User: The target is an acyl carrier protein from Paenibacillus: MELSKENIKQLISNVIEVTGEEGADTPLVIGDDVPLDTLGLDSMSFIRLILAIEQAFGIEFADEALMMENFETVNKIVEHVAKVTMVQPSP
The starting antibody Fv, numbered sequentially along each chain, is: VH: QVQLVQSGAEVKKPGSSVKVSCKASGYTFTESYWNWVRQAPGQGLEWMGEIDPENGKTYYNEKFKAKATITADKSTSTAYMELSSLRSEDTAVYYCARVSPDGEELYTYWGQGTTVTVSS VL: DIQMTQSPSSLSASVGDRVTITCRASQDILIFLNWYQQKPGKAPKLLIYYADELSSGVPSRFSGSGSGTDFTFTISSLQPEDIATYFCQQDYVRPLTFGGGTKVEIK

Predicted complex (target, then binder):
């Protein structure tokens, strides 16, 4: 998957419940700096989000990087994925 | 031990409604949604919708949105599903289910099912 | 909606046989696929989650594999108590959807 805010937002919308609008039929709108816990991120959905990102980008986060704070917003997620992708050895 | 216990079987006439209950005991799930699943006789499984018991937020499968109303009562650990304007094709077994994380493992709990029969 | 195409719809095998059931998603669901066992008159029982993780208390003869759109469920040595219908189910995108089921019988 290509690293972009739009692709990260799609992964988020698939793995977490969005709170905020009654009826739950409204399309998910995620701001780049909106804390994801205000959108429904909890411990279970955090694990699912990590698995989704690792699978989609073919990466594995180090254990010390697996803190909810590091995945608080779309922008923070993009930054962490970019760091892992940039430091991974190329053949 | 965790159990989901559903209300008993119902026989209903076309045009009526029914409310099925599902009560959790033994353990309360604070990060888990109630799910409702339908199985028509001799058929596969269909997910109908879910509810977050903490805030009452629902998501419905569009197929069932006009048929079903899902609610929950956090104080009694009970979820409900009301089916309206019943027709013969609503005859099915209706299950409630929940998922509970325990460390890195996931557990699922299913009610025993509630048979709703709609006949004239 | 994500369609789950499960195959075969039924099979007969002998005790001790390897049984393989496949499930194809109409779009990428990563690893968010579950396998359920259902015996007549009973609720479904989760066997496998995250495509290949064995649920607690499930015998090791059951296994799953796959990612993306193509998934496989295997019973390495079929036992008499494995007579049931097996369903795949995705939980990645709402609405959650099930495969059509595979009825497994002993011949």
């Amino acid at each position: 998957m290509e690293l972009s805010k739009e692709n990260i937002k799609q992964l988020i919308s698939n793995v977490i419940e969005v709170t905020g609008e009654e009826g739950a039929d409204t399309p998910l709108v995620i701001g780049d700096d909106v804390p994801l816990d205000t959108l429904g991120l909890d411990s279970m959905s955090f694990i699912r989000l990590i698995l989704a990102i690792e699978q989609a980008f073919g990466i594995e986060f180090a254990d010390e990087a697996l803190m909810m704070e590091n995945f608080e917003t779309v922008n923070k997620i993009v930054e962490h994925v970019a760091k892992v992708t940039m430091v991974q050895p190329s053949p | 031990q965790v159990q989901l216990v559903q209300s008993g079987a119902e026989v209903k006439k076309p045009g009526s409604s029914v409310k099925v209950s599902c009560k959790a005991s033994g353990y309360t799930f604070t990060e888990s949604y109630w799910n409702w699943v339908r199985q028509a006789p001799g058929q596969g499984l269909e997910w109908m919708g879910e509810i977050d018991p903490e805030n009452g937020k629902t998501y419905y499968n569009e197929k069932f949105k006009a048929k079903a109303t899902i609610t929950a009562d956090k104080s009694t650990s009970t979820a409900y599903m009301e089916l309206s304007s019943l027709r013969s094709e609503d005859t099915a077994v209706y299950y409630c289910a929940r998922v509970s994380p325990d460390g890195e493992e996931l557990y699922t709990y299913w009610g025993q099912g509630t048979t709703v029969t709609v006949s004239s | 909606d994500i369609q789950m195409t499960q195959s075969p719809s039924s099979l007969s095998a002998s005790v001790g046989d390897r049984v393989t059931i496949t499930c194809r998603a109409s779009q990428d669901i990563l690893i968010f696929l579950n396998w359920y066992q259902q015996k007549p008159g009973k609720a479904p029982k989760l066997l496998i989650y995250y495509a290949d993780e064995l649920s607690s208390g499930v015998p090791s003869r059951f296994s799953g594999s796959g990612s993306g759109t193509d998934f496989t469920f295997t019973i390495s040595s079929l036992q008499p108590e494995d007579i049931a219908t097996y369903f795949c189910q995705q939980d990645y995108v709402r609405p959650l959807t099930f495969g059509g089921g595979t009825k497994v019988e002993i011949k």

Advisor: All structures and binding effects discussed here are computed predictions, not measurements.

User: Tell me if VL Leu30Thr/Phe32Leu compromises binding.

Advisor: Yes, predicted binding is severely compromised. In CDR-L1, Leu30 rests against target Ala52 and Gln55, while Phe32 covers target Arg48, Leu51 and Ala52. Smaller side chains probably leave this helical surface poorly covered, though the variant has no reliable pose to show it.

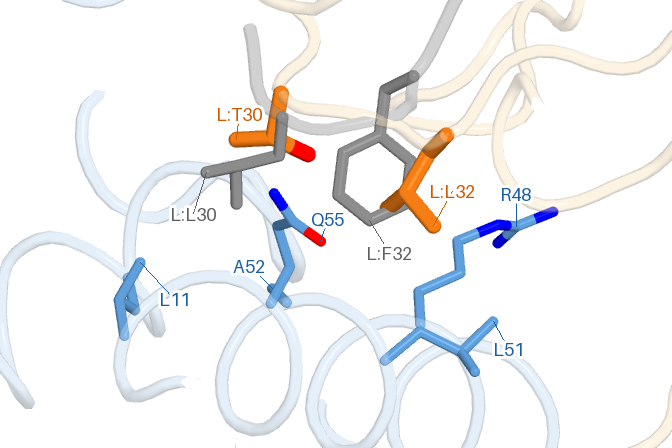
VL Leu30Thr/Phe32Leu, with old side chains gray, new ones orange, and target residues including Arg48, Leu51, Ala52 and Gln55 blue. In every panel, a dashed line is a polar contact in that particular model; the text goes by what most predictions agree on, which may be fewer bonds.

User: Choose one label for VL Val93Ile/Leu96Tyr: beneficial, detrimental, or neutral.

Advisor: Beneficial, by prediction, and both mutations carry forward. In CDR-L3, Val93 only grazes target Asn14, whereas isoleucine, one carbon larger, packs against it. Neither leucine nor tyrosine at VL 96 makes steady target contact. The added packing is a plausible cause, but an indirect effect of VL Tyr96 remains possible.

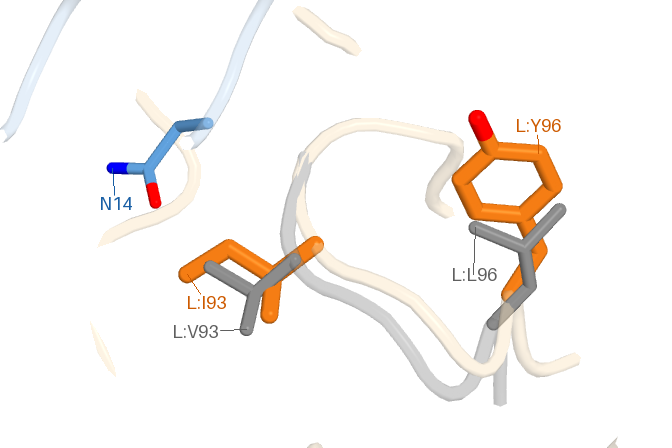
VL Val93Ile/Leu96Tyr with target Asn14.

User: Does VH Tyr59Leu/VL Tyr92Leu outperform the best design so far?

Advisor: No, it is predicted to underperform badly. VL Tyr92 packs against target Asn14 and hydrogen-bonds to it, while VH Tyr59 in CDR-H2 just brushes target Glu17. Leucine has neither ring nor hydroxyl, which may explain the loss, but the variant's placement is too uncertain to read new contacts.

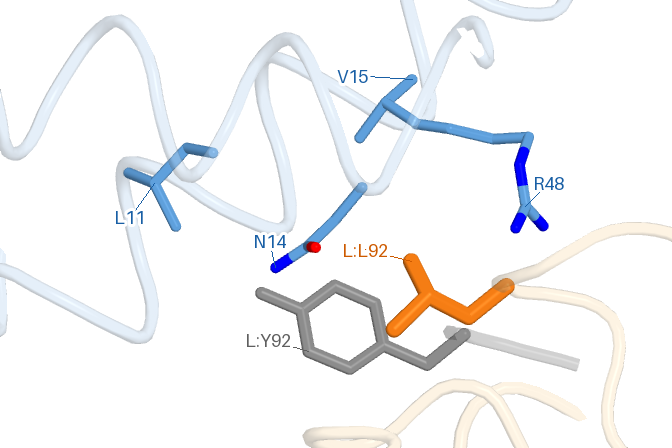
VL Tyr92Leu with target Leu11, Asn14, Val15 and Arg48.

User: Does VL Phe32Met/Tyr92His make the binder stick better?

Advisor: No, it makes modelled binding far worse, leaving no dependable pose. Flexible methionine replaces the ring lying over target Arg48, Leu51 and Ala52, and the smaller histidine replaces the partner of target Asn14. These surfaces may need the original aromatic shapes, although either mutation could be responsible.

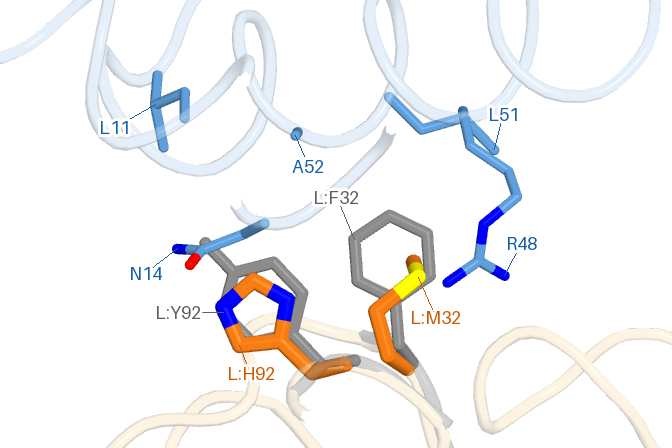
VL Phe32Met/Tyr92His laid onto the earlier pose, with target Asn14, Arg48, Leu51 and Ala52.

User: Does binding get worse or better with VH Asp52His/Pro101Ile?

Advisor: Better, the prediction says, so both mutations are kept. In CDR-H3, Pro101 contacts target Met44, and the branched, hydrophobic isoleucine reaches target Ile47 as well. VH Asp52 has no steady contact, while histidine lightly touches target Asp42. VH Tyr33 also gains a hydrogen bond to target Asp42 and packs against it and Met44. Fuller hydrophobic coverage and less negative charge near an acidic residue could both help.

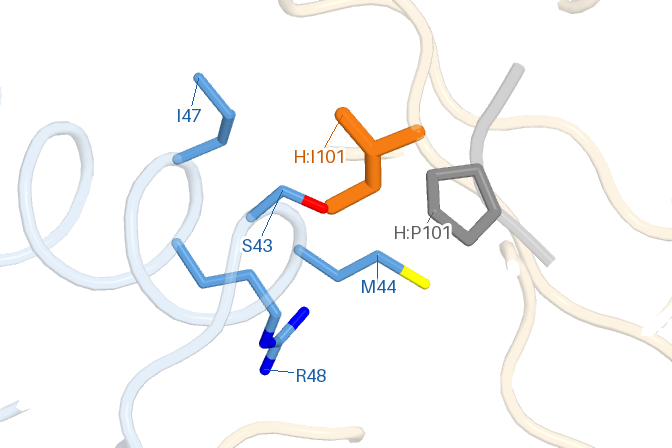
VH Pro101Ile with target Ser43, Met44, Ile47 and Arg48.

User: Assess whether VH Tyr59His/VL Asp91Gly damages binding.

Advisor: It does; predicted binding suffers greatly. VL Asp91 in CDR-L3 holds target Arg48 through a salt bridge and a backbone hydrogen bond, and VH Tyr59 by now packs against target Glu17. No trustworthy pose emerges, but glycine cannot supply the salt bridge and may also loosen the loop.

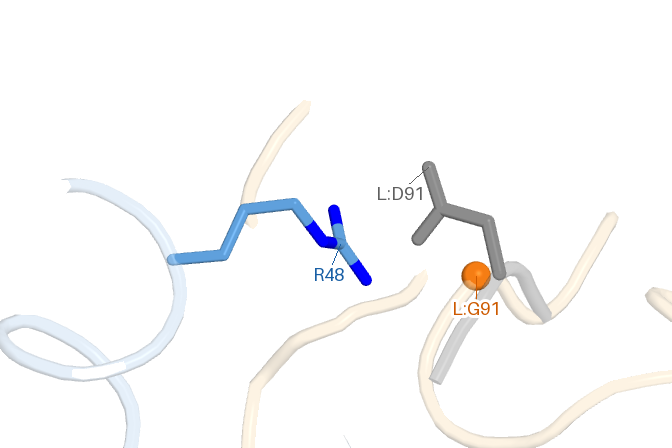
VL Asp91Gly laid onto the earlier pose, with target Arg48.

User: Tell me if VH Tyr59Pro/VL Asp91Met compromises binding.

Advisor: Yes, computed binding falls sharply, again without a reliable pose. Methionine offers target Arg48 bulk but no countercharge. Proline removes the ring beside target Glu17 and may distort the backbone. Since the same two positions change together, their effects remain entangled.

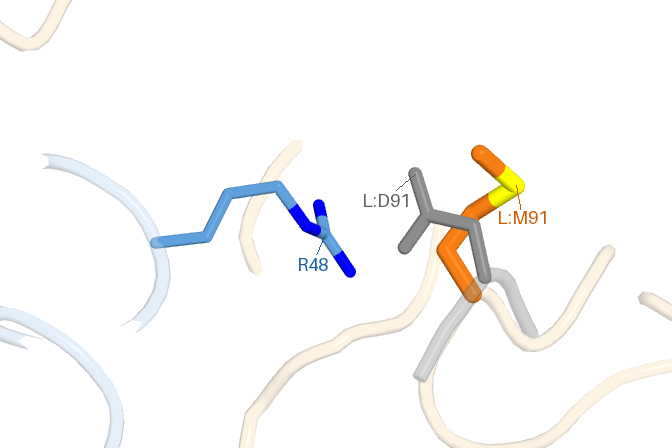
VL Asp91Met laid onto the earlier pose, with target Arg48.

User: Is VH Glu31Ile/Val99Tyr beneficial, detrimental, or neutral?

Advisor: Neutral in the prediction, so neither mutation is kept. In CDR-H1, isoleucine turns Glu31's glancing contact with target Met44 into packing. In CDR-H3, tyrosine only skims that methionine, as valine does. Extra bulk around it seems to add little from these positions.

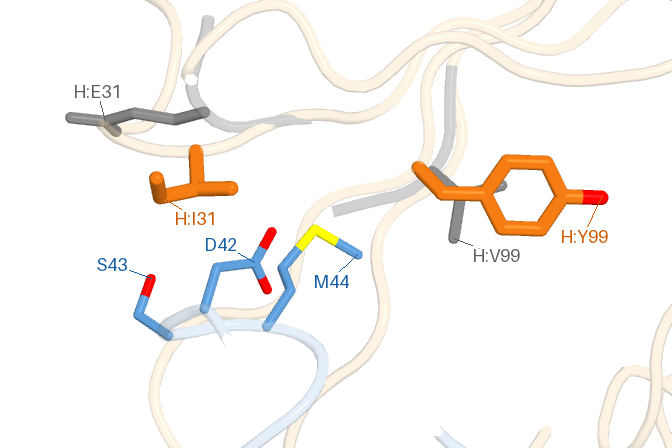
VH Glu31Ile/Val99Tyr with target Asp42, Ser43 and Met44.

User: Does VH Tyr33Trp/VL Tyr92Trp outperform the best design so far?

Advisor: No, it is expected to bind far worse. VH Trp33 lies against target Glu17, giving up tyrosine's hydrogen bond to target Asp42 and its packing there and at Met44. VL Trp92 spreads over target Leu11, Asn14, Val15 and Ala52 but loses the hydrogen bond to Asn14, against which VL Ile93 also stops packing. VL Ile31 gains contact with target Leu51, and VL Ser67 hydrogen-bonds to target Gln55. The new contacts apparently cannot replace what the tyrosines provide.

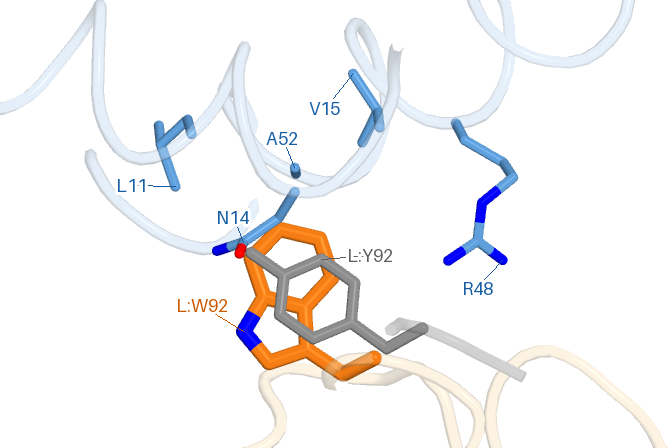
VL Tyr92Trp with target Leu11, Asn14, Val15, Arg48 and Ala52.

User: In your view, does VH Tyr33Leu/Ile101Val make the binder stick better?

Advisor: No, it makes predicted binding worse. VH Leu33 meets target Glu17 instead of Asp42 and Met44, with no hydroxyl to hydrogen-bond. The shorter VH Val101 keeps target Met44 but loses Ile47. The pose shifts, and VL Ile31 picks up target Leu51. Either lost interaction could account for the decline.

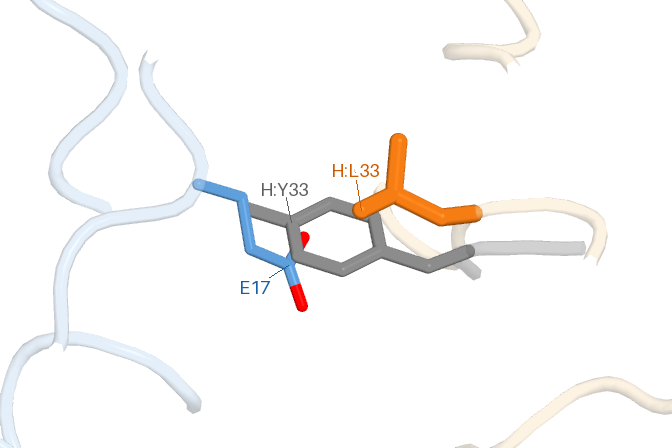
VH Tyr33Leu with target Glu17, the old binder laid onto the new pose.

User: Can you tell me whether binding gets worse or better with VL Ile31Lys/Asp91Tyr?

Advisor: Much worse, according to the prediction. VL Lys31 hardly reaches target Gln55, where isoleucine packs, and the binder shifts. VL Tyr91 keeps the backbone hydrogen bond to target Arg48 and leans on it and Leu51, but the salt bridge is gone. This suggests that packing is no substitute for that charge, though the lysine may also hurt.

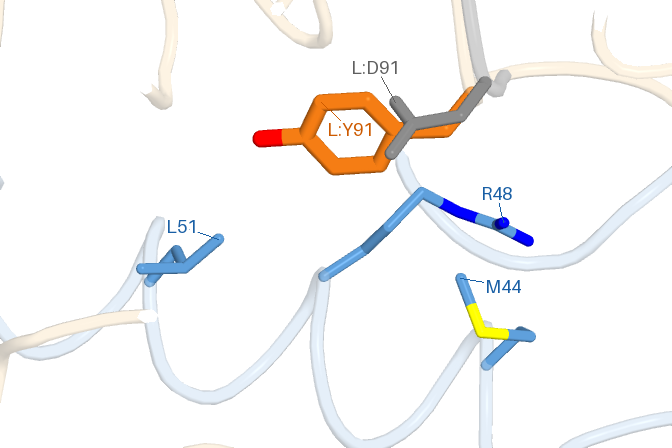
VL Asp91Tyr with target Met44, Arg48 and Leu51, the old binder laid onto the new pose.

User: Assess whether VL Leu30Arg/Asp91Ser damages binding.

Advisor: It does; modelled binding suffers heavily, and the new contacts cannot be assigned. Arginine puts a long, charged chain where leucine fits against target Ala52 and Gln55. Serine is polar but neutral, so it cannot preserve the salt bridge to target Arg48. Both changes plausibly contribute.

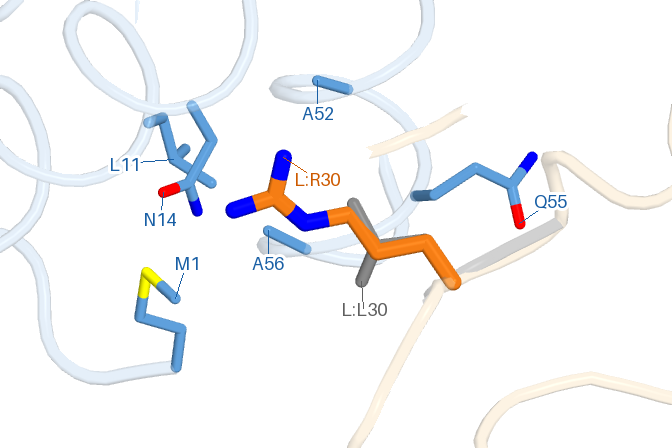
VL Leu30Arg laid onto the earlier pose, with target residues including Ala52 and Gln55.

User: Tell me if VH Tyr59Arg/VL Arg94Ile compromises binding.

Advisor: Yes, binding is predicted to weaken. VH Arg59 packs against target Glu17 as tyrosine does, without forming a salt bridge. VL Ile94 loses arginine's faint contacts with target Val15 and Glu17. Elsewhere, VH Tyr33 stops packing against target Asp42, while VL Ile31 gains target Leu51. Positive charge near target Glu17 may be better placed at VL 94.

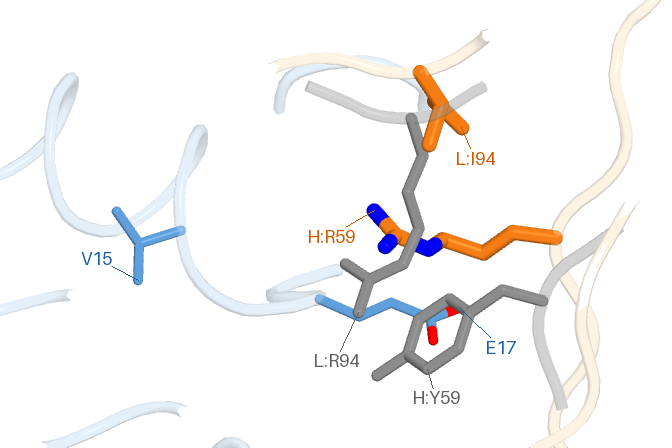
VH Tyr59Arg/VL Arg94Ile with target Val15 and Glu17.

User: Choose one label for VH Glu104Arg/Thr108Ile: beneficial, detrimental, or neutral.

Advisor: Beneficial, as computed, and both mutations carry forward. In CDR-H3, Glu104 has no steady target contact, whereas the longer, oppositely charged arginine forms a salt bridge with target Glu54. Neither residue at VH 108 steadily touches the target. The new charge pair is the likelier explanation, though no variant isolates it.

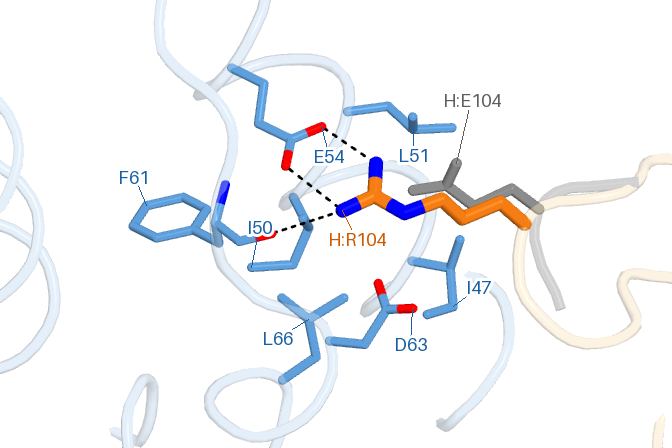
VH Glu104Arg with target residues including Ile50, Leu51, Glu54 and Asp63.

User: Does VH Ser100Tyr/VL Glu53Lys outperform the best design so far?

Advisor: No, they are predicted to perform alike, and the variant is set aside. Tyrosine at VH 100 only grazes target Met44, like serine, and VL 53 in CDR-L2 finds no steady partner with either charge. VH Glu31 loses both an unfavorable approach to target Asp42 and its packing against target Met44, changes that may offset each other.

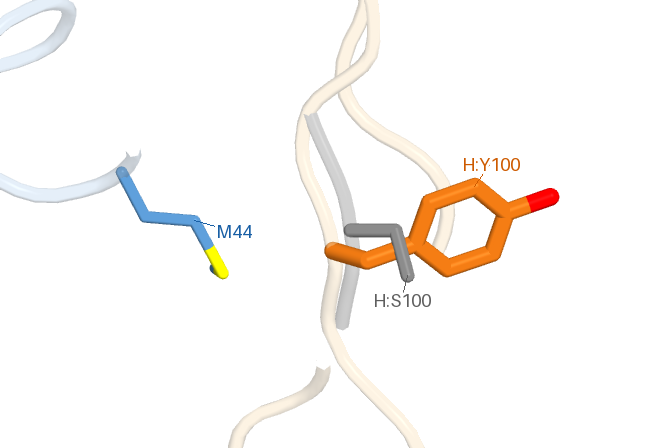
VH Ser100Tyr with target Met44.

User: Does VH Ser100Tyr/Asp102Ser make the binder stick better?

Advisor: No, expected binding stays roughly where it is, and neither mutation is kept. VH 100 still just brushes target Met44, and VH 102 has no steady contact before or after. VL Arg94 gains a hydrogen bond to the backbone of target Val15, while VH Glu31 again loses its contacts with target Asp42 and Met44, for no apparent net gain.

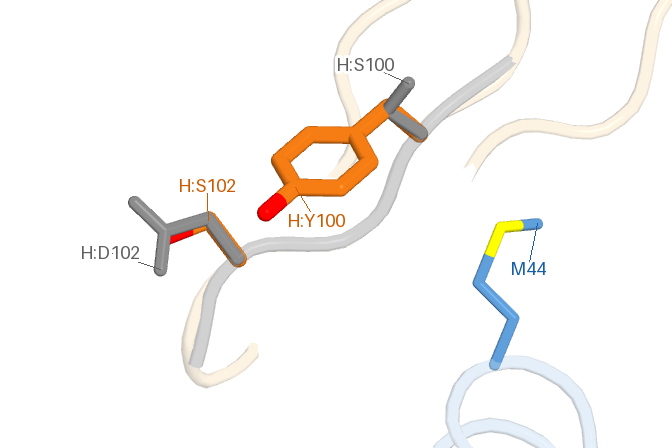
VH Ser100Tyr/Asp102Ser with target Met44.

User: Which design is best overall?

Advisor: It combines VH Asp52His/Pro101Ile/Glu104Arg/Thr108Ile with VL Val93Ile/Leu96Tyr. It is predicted to bind far better than the starting design, with a confidently modelled interface.

Its sequence is: VH: QVQLVQSGAEVKKPGSSVKVSCKASGYTFTESYWNWVRQAPGQGLEWMGEIHPENGKTYYNEKFKAKATITADKSTSTAYMELSSLRSEDTAVYYCARVSIDGRELYIYWGQGTTVTVSS VL: DIQMTQSPSSLSASVGDRVTITCRASQDILIFLNWYQQKPGKAPKLLIYYADELSSGVPSRFSGSGSGTDFTFTISSLQPEDIATYFCQQDYIRPYTFGGGTKVEIK

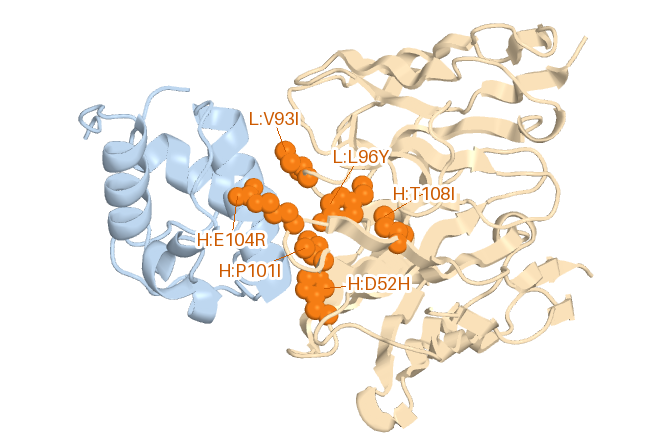
The final complex, with the target pale blue, the binder pale orange, and side chains that differ from the start as orange spheres.

User: What does this target want from a binder?

Advisor: The predictions favor hydrophobic packing supported by matched charges, although paired mutations make each position's role an inference. VH Ile101 supplies a branched side chain over target Met44, Ile47 and Arg48. Aliphatic VL Leu30 and Ile31 and aromatic VL Phe32 and Tyr50 cover the helical face formed by target Arg48, Leu51, Ala52 and Gln55.

The favored salt bridges join VL Asp91 to target Arg48, VH Arg104 to target Glu54, and VL Arg94 to target Glu17. Tyrosines at VH 33 and VL 92 combine packing with hydrogen bonds to target Asp42 and Asn14, respectively, and VL Ile93 adds packing against the latter.

The predictions argue against removing the acid at VL 91, replacing either hydrogen-bonding tyrosine even with tryptophan, or trimming the hydrophobic side chains at VL 30, VL 32 and VH 101. Added bulk at VH 99 or VH 100 brings no predicted benefit in the combinations tried.